Target, an AcrR-family DNA-binding transcriptional regulator from Streptosporangiales: MKASAADVTPSTRSARARDKLMHTAERLYAEHGFANVSIRMIGEAAGQRNKSAVQYHFSTRDELIQAILTRHAEAIERHRAPMAAALEGSGEVSLRDWIACVIVPSIEHHIELGTPSWYGRFLAQAVVEPSLREYVIQAHLRTPSFRRLEQLRPPRGQDRDPELTARNAAMTRQLIVHMSAELEADLAGGRIPAAEAERSWRRLGETLITAICGLSSALLGSA

Starting design, a 63-residue minibinder: SSDATEIDKLIDELLALFEERQRRGRDDNDDDLESAIEKTIEKLREKSAGGFSLVQIVLSFKE

Predicted starting complex, target first:
């Protein structure tokens, strides 16, 4: 459904301009990498031919990137919050159900973004960029369901080995971020038909949940 | 639990430290501020150790 002309006010027009800059930046960063994209390129690609369009909305590049990450984290939170609440209300928390609360919301978000999309590749590049990793951390830590899920984590016996805990976490993160980026790229490039996108994302989600449960059992032992 | 409450406090502290660093600007890094950030992250890793942890997953972006 299209917005009518009456819906285009100065504050609505400013919000749409901001959204377009964020989407354009996300796409250019995903396609070319952070080092190859300037603020000027973003403004021009977003149809802002005049010099300071980006600066009206964002004082710095890092504010723009942080806004992109926050937008996606909030969208994912809208999916995760009800799942986390349902898990808490069940009274018994299995590892598999807990991991599903970690993974399924991001899968639903990728489906919601449609094909083509750029968020997965944008995130995969942001997490390897030293100056940007902390913005990714901040975006996740700010979501309320993060606190709830950490409180609901399944009990693990005496296994407090910090190195194995860190390795399990790092391997889990690698699987989630990079398998998502890979599927996103396959859809965007046509290696997987767009008509199969929803099925492909849901199948990836199930595969990740199963694999990460197995990984945790192998590295940390069963609870 | 006591650990869950302490983790919540450490998350609040870490977020506040990140916001302070952002407010000061990129080239105005204070050694005391950076040390406080590093110490808070290490406490979070320690308190969340053992078993599967979302805090550990998010903090794994730091080598």

The site is largely helical. Nonpolar target residues, including Trp98, Val102, Ile137, Leu141 and Phe146, lie among charged ones such as Glu134, Arg147, Glu150 and Arg173, beside a loop bearing Arg153 and Arg156. The binder meets this surface mainly with helix 1, helix 3 and the loop preceding helix 3.

All structures and outcomes here are computed: each verdict rests on a predicted interface rather than a laboratory measurement. Each step mutates the current lead, the best design so far, and is compared with it. Mutated residues belong to the binder, and their contact partners to the target.

Step 1 makes Ile11Asp in helix 1, where the isoleucine rests against Leu141, Phe146 and Arg147. The mutation is predicted to diminish binding sharply, and no reliable bound arrangement emerges. Burying a carboxylate against nonpolar side chains probably costs more than the nearby arginine can repay.

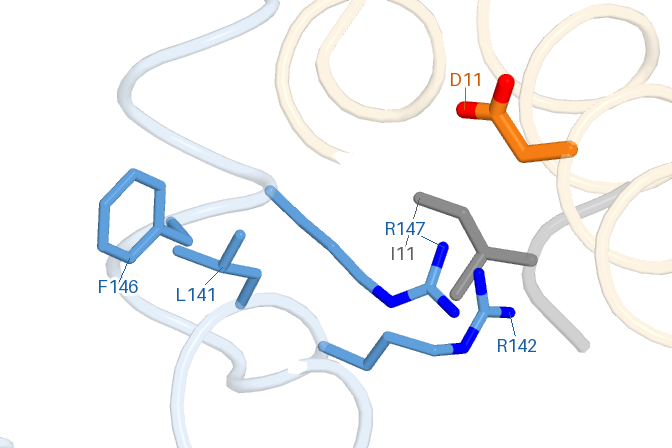
Ile11Asp, with the old side chain gray, the new one orange, and target residues Leu141, Phe146 and Arg147 blue. The close-ups each come from a single predicted structure, whose polar contacts are dashed; the text follows the consensus of the predictions, so the two can differ.

Step 2 combines Phe52Asn + Leu54Val. Loop residue Phe52 contacts a patch including Leu95, Trp98 and Ile212, while Leu54 in helix 3 sits among Trp98, Val102, Phe146 and Leu149. Predicted binding is greatly diminished, and the binder's placement becomes uncertain. Both mutations remove nonpolar surface near Trp98, so either could be responsible.

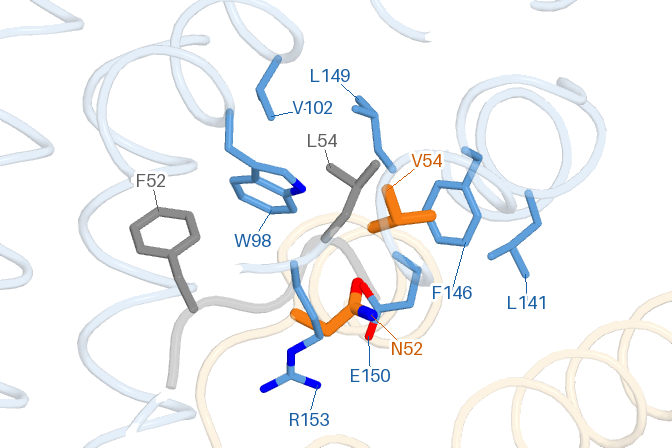
Phe52Asn + Leu54Val with target residues Trp98, Val102, Phe146 and Leu149.

Step 3 introduces Asp12Gly + Leu54Arg + Ser60Asp + Phe61Leu. Asp12 forms a salt bridge with Arg147, Leu54 occupies the Trp98 pocket, Ser60 hydrogen-bonds to Arg173, and Phe61 touches Val127, Val136 and Ile137. The set is predicted to diminish binding severely, leaving no dependable complex. Arginine in a nonpolar pocket is one plausible cause among several.

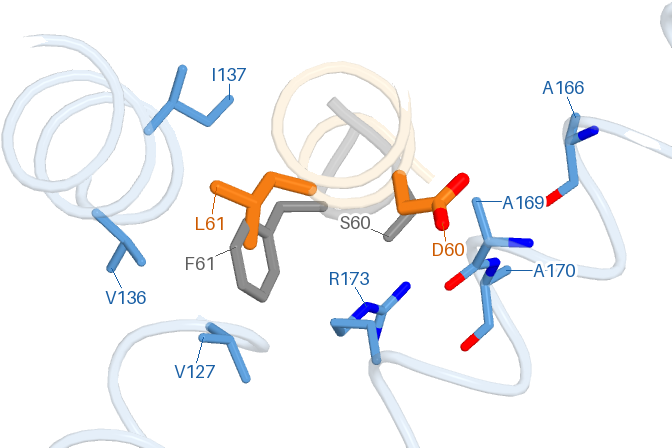
Phe61Leu + Ser60Asp with target residues Val127, Val136, Ile137 and Arg173.

Step 4 tests Phe52Pro, replacing the loop's aromatic contact with Leu95, Trp98 and Ile212. It is predicted to boost binding, and the variant becomes the current lead. Proline touches less of the target but retains Leu95, Trp98 and a backbone hydrogen bond to Arg153. Elsewhere, binder Phe18 reaches Ile137, and binder Gln22 trades its bond to Gln66 for bonds to Glu134 and Gln138. Proline's restricted backbone may hold the loop in a suitable shape.

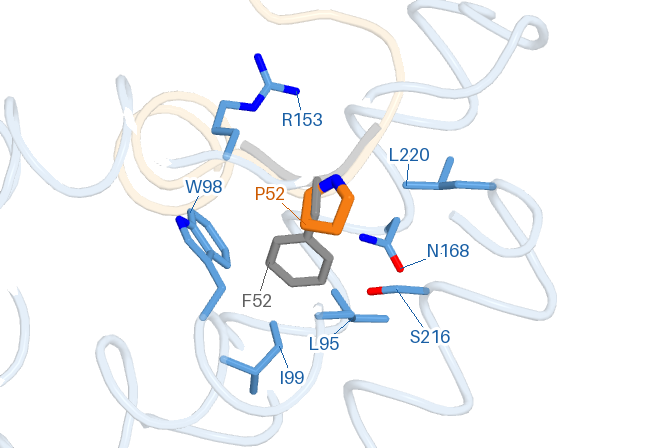
Phe52Pro with target residues Leu95, Trp98 and Arg153.

Step 5 applies Lys39Arg + Ser48Thr + Pro52Phe + Leu54Pro. In helix 2, Lys39 has no persistent partner and Ser48 makes a backbone bond to Arg153; Pro52 and Leu54 both touch Trp98. Predicted binding is essentially unchanged, so the current lead stays. Thr48 keeps the backbone bond, Phe52 reaches Ile99 and Val102, and Pro54 still meets Trp98, Val102 and Phe146. The pocket remains covered by nonpolar residues, although opposing effects may be cancelling.

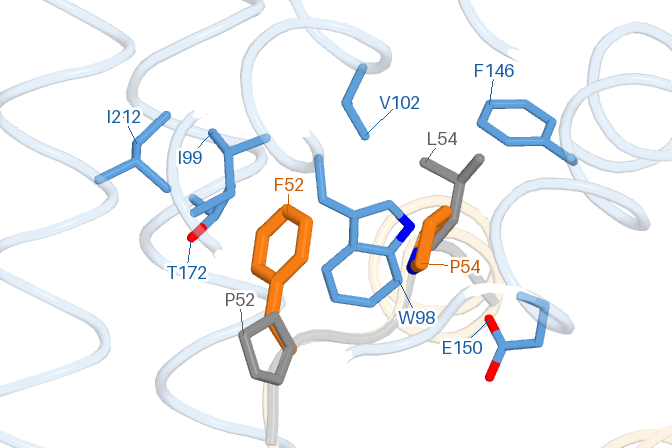
Pro52Phe + Leu54Pro with target residues Trp98, Ile99, Val102 and Phe146.

In step 6, Ile11Arg + Ile57Lys replaces one isoleucine lying against Leu141 and Arg147 and another, in helix 3, against Ala169, Thr172 and Arg173. The pair is predicted to diminish binding strongly, with no clear docking position. Each puts a positive charge near a target arginine, which may turn packing into repulsion.

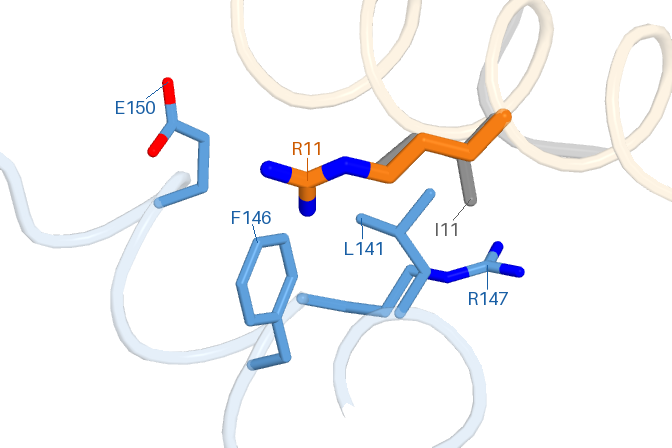
Ile11Arg with target residues Leu141, Phe146 and Arg147.

Step 7 makes Asp8Ser + Lys47Leu + Pro52Asn + Leu54Val. Asp8 hydrogen-bonds to Gln151, Lys47 has a backbone bond to Arg156, and Pro52 and Leu54 adjoin Trp98. Modelled binding is much diminished, and the interface cannot be assigned. Asn52 and Val54 also appear together in step 2, casting suspicion on that pair without separating its members.

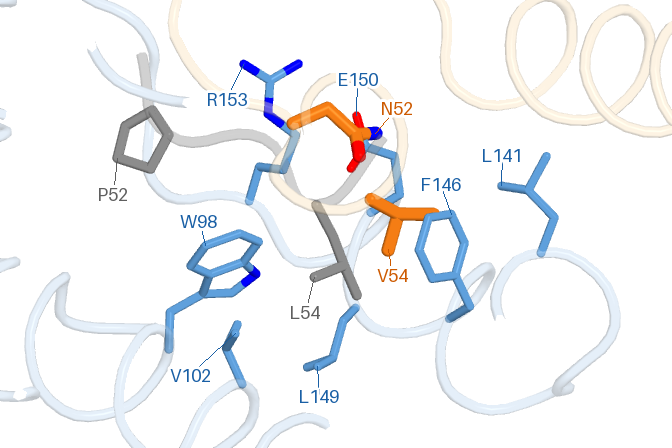
Leu54Val + Pro52Asn with target residues Trp98, Val102, Phe146 and Arg153.

Step 8 pairs Ile11Thr + Gln56Phe. Ile11 contacts Leu141 and Arg147, and Gln56 in helix 3 leans on Thr165. Binding is predicted to stay about level, and neither mutation is kept. Thr11 preserves both contacts, perhaps because it is uncharged and branched like isoleucine. Phe56 adds Pro162 and Ala166, while binder Ile57 loses Arg173.

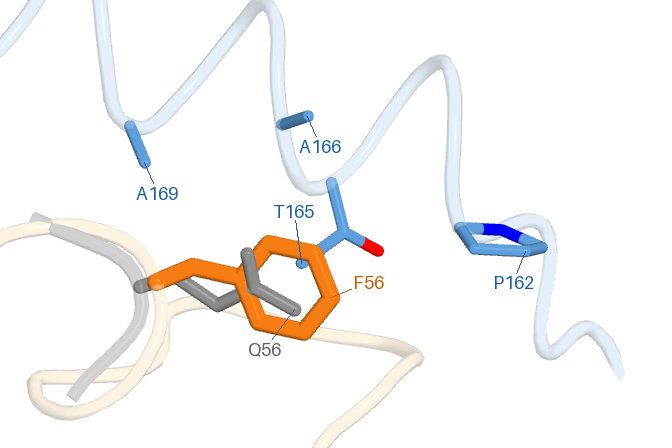
Gln56Phe with target residues Pro162, Thr165 and Ala166.

Step 9 tries Pro52Ile + Leu54Asn, altering the proline beside Leu95 and the leucine between Trp98 and Phe146. This is predicted to diminish binding steeply, and the binder finds no settled position. An amide poorly satisfied in the nonpolar pocket is a likely cause, though losing the proline may contribute.

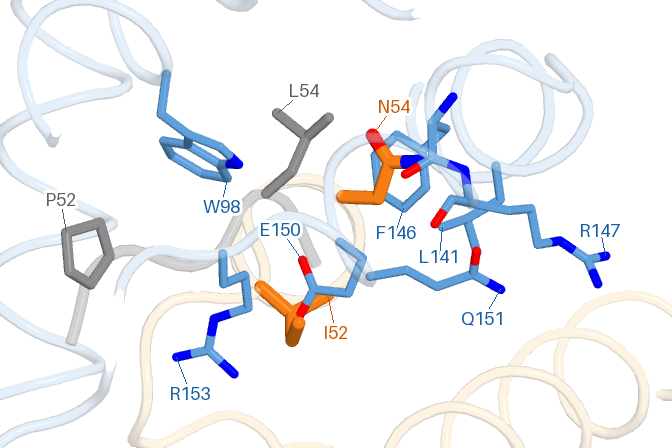
Leu54Asn + Pro52Ile with target residues Trp98, Phe146 and Glu150.

Step 10 introduces Arg21Lys + Arg26Pro + Leu54Thr + Phe61Tyr. Arg21 in helix 1 and Arg26 in the following loop form salt bridges with target Glu134 and Asp62, respectively; Leu54 fills its pocket, and Phe61 lies against Val127, Val136 and Ile137. Computed binding is heavily diminished, without a trustworthy complex. Hydroxyl groups at two nonpolar contacts could explain this, but no mutation is isolated.

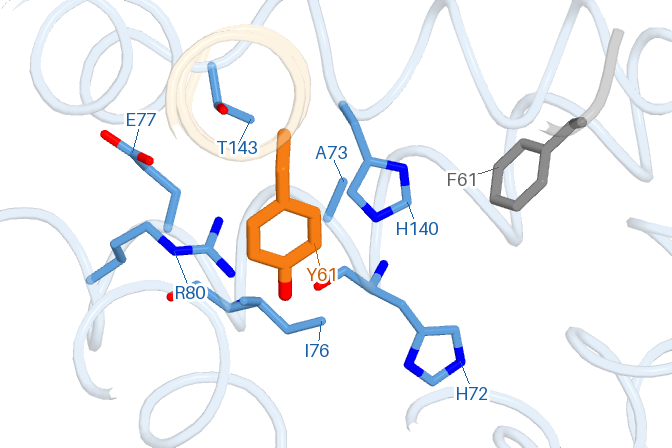
Phe61Tyr with target residues His72, Ile76, Arg80 and His140.

Step 11 applies Asp3Ala + Ile11Leu + Asp12Glu + Gly50Lys. Asp3 grazes Arg156 and Arg160, Ile11 touches Leu141 and Arg147, Asp12 pairs with Arg147, and loop residue Gly50 makes backbone bonds to Arg153 and Thr165. Together they are predicted to diminish binding greatly. Glu12 keeps the salt bridge, but Leu11 shifts to Phe146, Lys50 loses Thr165, and other helix 1 contacts disappear. Lysine beside the target's arginine-rich loop and altered helix packing may both matter.

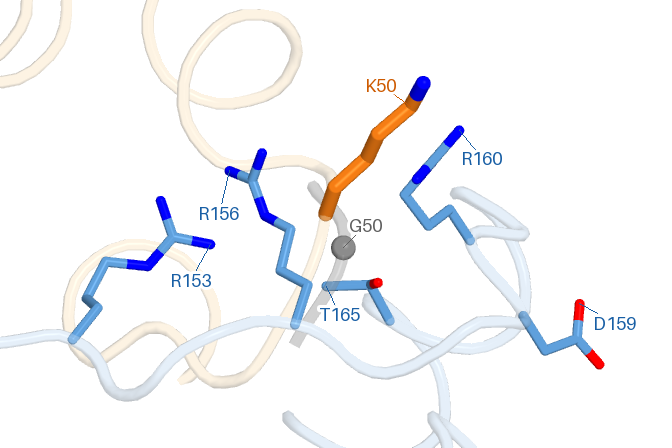
Gly50Lys with target residues Arg153, Arg156, Arg160 and Thr165.

Step 12 makes Leu54Lys alone, at the contact with Trp98, Val102, Phe146 and Leu149. Predicted binding is drastically diminished, and no convincing interface remains. Here the loss belongs to position 54, probably because lysine's charged tip must give up water to enter the pocket.

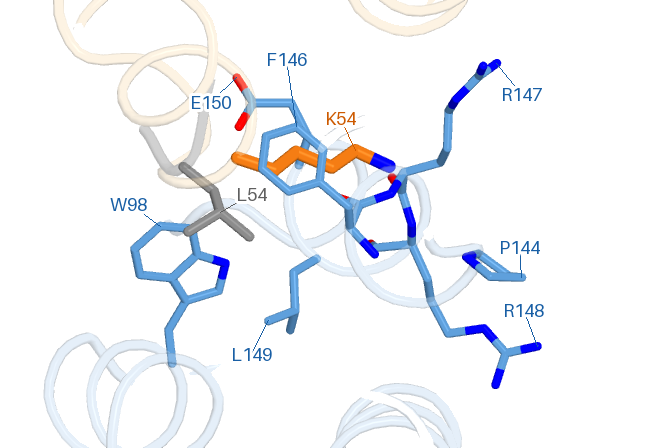
Leu54Lys with target residues Trp98, Phe146 and Leu149.

In step 13, Gly50Arg + Ile57Arg changes the glycine bonded to Arg153 and Thr165 and the isoleucine against Ala169, Thr172 and Arg173. The combination is predicted to diminish binding sharply, leaving the geometry unresolved. As in steps 6 and 11, added positive charge near target arginines is a possible reason.

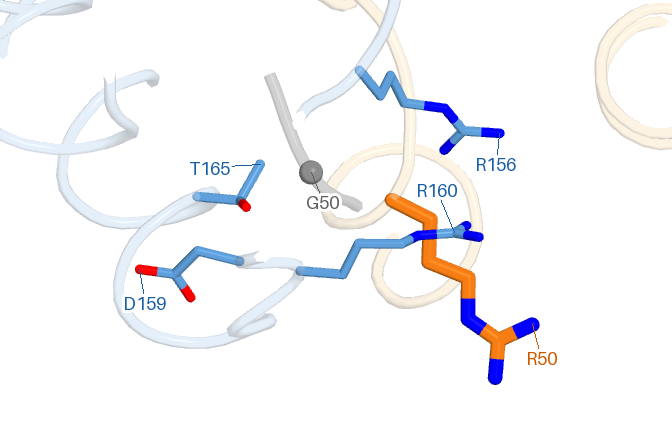
Gly50Arg with target residues Arg156, Asp159, Arg160 and Thr165.

Step 14 combines Leu15Phe + Gln22Val + Pro52Ala + Ser60Thr. In helix 1, Leu15 meets Gln138, Leu141 and Arg142, and Gln22 bonds to Glu134 and Gln138; Pro52 touches Leu95 and Trp98, and Ser60 bonds to Arg173. Binding is expected to be severely diminished, and the binder cannot be placed reliably. Crowding, lost hydrogen bonds and a looser loop are all possible, with no contacts to distinguish them.

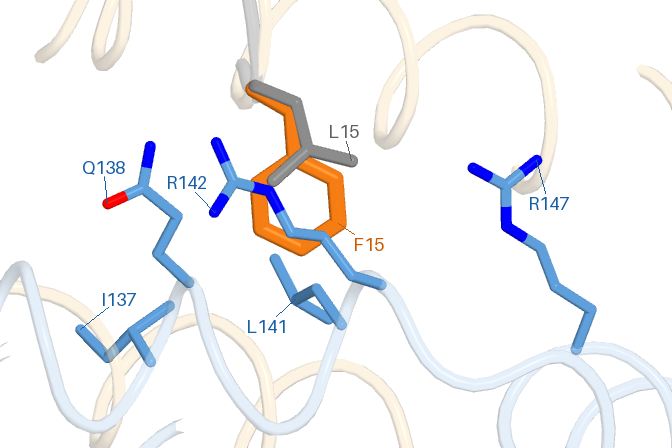
Leu15Phe with target residues Gln138, Leu141 and Arg142.

Step 15 tests Arg21Lys + Phe61Ile. Arg21 pairs with Glu134, while Phe61 sits among Val127, Arg133, Val136, Ile137 and Arg173. Predicted binding is boosted, and both mutations join the current lead. Lys21 keeps the salt bridge and also lies against Glu134, Ile61 retains the ring's partners, and binder Lys62 gains a salt bridge to Glu134. Better charge pairing or a closer aliphatic fit could account for the gain.

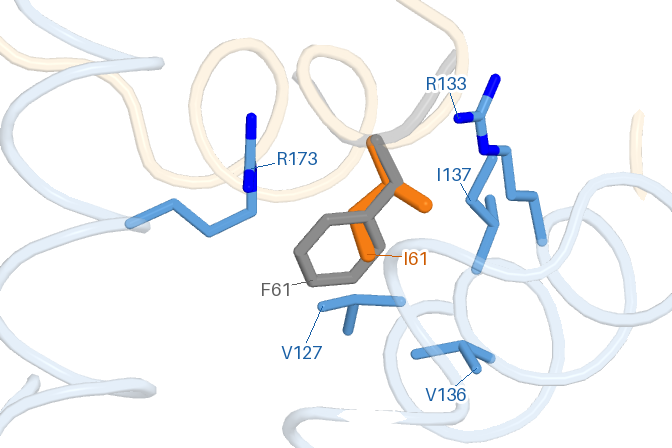
Phe61Ile with target residues Val127, Val136, Ile137 and Arg173.

Step 16 places Gly50Asp at the loop position with backbone bonds to Arg153 and Thr165. The mutation leaves predicted binding about the same and is not carried forward. Asp50 forms a salt bridge with Arg153 and touches Arg160, but the glycine's bonds are lost, as are links from binder Asp3 and Lys47 to Arg156. The gains and losses appear to balance.

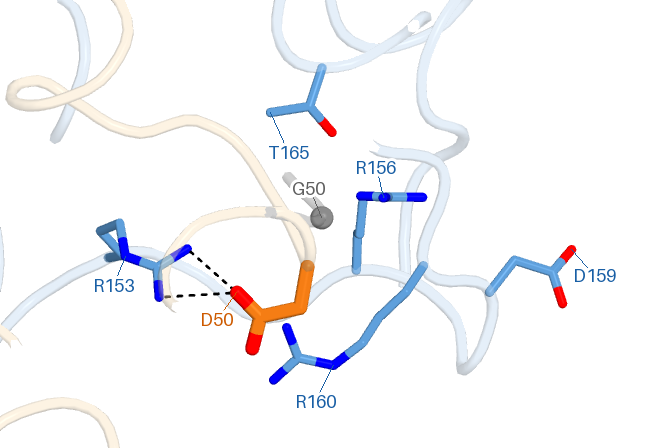
Gly50Asp with target residues Arg153, Arg156 and Arg160.

Step 17 makes Asp3Arg + Gly50Ser + Leu54Pro + Ile61Phe. Asp3 now forms salt bridges with Arg156 and Arg160, Gly50 bonds to Arg153 and Thr165, Leu54 adjoins Trp98, and Ile61 contacts Val127 and Val136. The set is predicted to diminish binding strongly and yields no well-defined complex. Charge reversal at position 3 is a reasonable suspect. Pro54, tolerated alongside Phe52 in step 5, might also behave differently near Pro52.

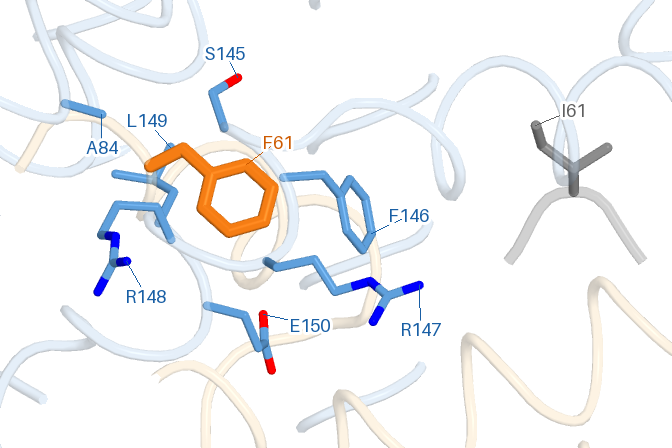
Ile61Phe with target residues Phe146, Arg147, Leu149 and Glu150.

Step 18 introduces Thr5Glu + Asp8Glu + Leu54Ile + Lys62Leu. Thr5 has no lasting contact, Asp8 bonds to Gln151, Leu54 occupies the Trp98 pocket, and Lys62 pairs with Glu134 and touches Ile137. The combination is predicted to boost binding and becomes the current lead. Glu8 forms a salt bridge with Arg147, Ile54 meets Trp98, Phe146, Leu149 and Glu150, Leu62 keeps only Ile137, and Glu5 stays unengaged. Glutamate's longer reach or repacking of the pocket may help, but neither is tested alone.

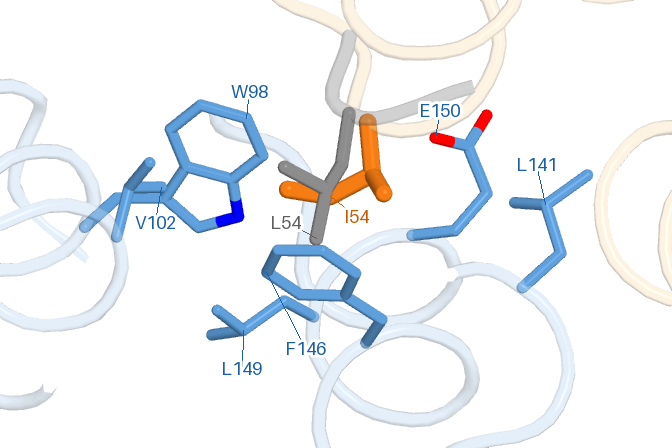
Leu54Ile with target residues Trp98, Phe146, Leu149 and Glu150.

The best design overall comes from step 18 and carries Thr5Glu + Asp8Glu + Arg21Lys + Phe52Pro + Leu54Ile + Phe61Ile + Lys62Leu. Relative to the start, these mutations are predicted to boost binding greatly, and the interface is modelled with confidence.

Final sequence: SSDAEEIEKLIDELLALFEEKQRRGRDDNDDDLESAIEKTIEKLREKSAGGPSIVQIVLSILE

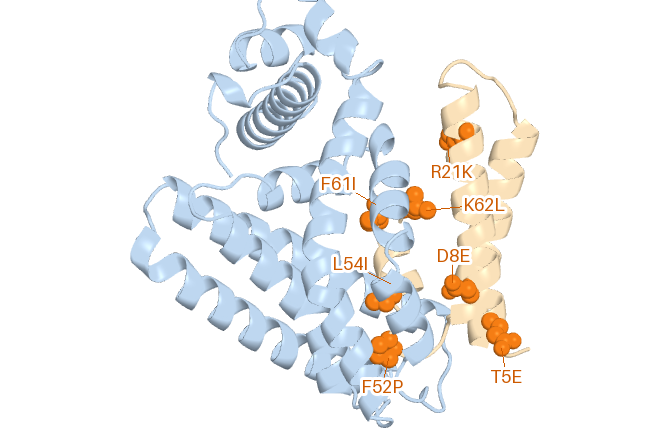
The final complex, with the target pale blue, the binder pale orange, and side chains that differ from the start as orange spheres.

For this target, the predictions favor nonpolar side chains along binder helix 3: isoleucine or leucine at 54 for the Trp98 and Phe146 pocket, isoleucine at 57 beside Ala169, and isoleucine at 61 against Val127 and Val136. Binder Val58 also sits in this interface but is untested. In the preceding loop, proline at 52 is the only mutation predicted to boost binding on its own, and glycine at 50 preserves backbone bonds, with aspartate an even trade.

On helix 1, the predictions favor an uncharged, branched residue at 11, with Leu15 and Phe18 continuing the packing. The best design sets acidic residues at 3, 8, 12 and 19 opposite target arginines and lysine at 21 opposite Glu134, though their separate contributions are unresolved. The clearest things to avoid are aspartate at 11 and lysine at 54. Evidence from combined mutations also argues against other polar residues at 54 and positive charge at 3, 50 or 57.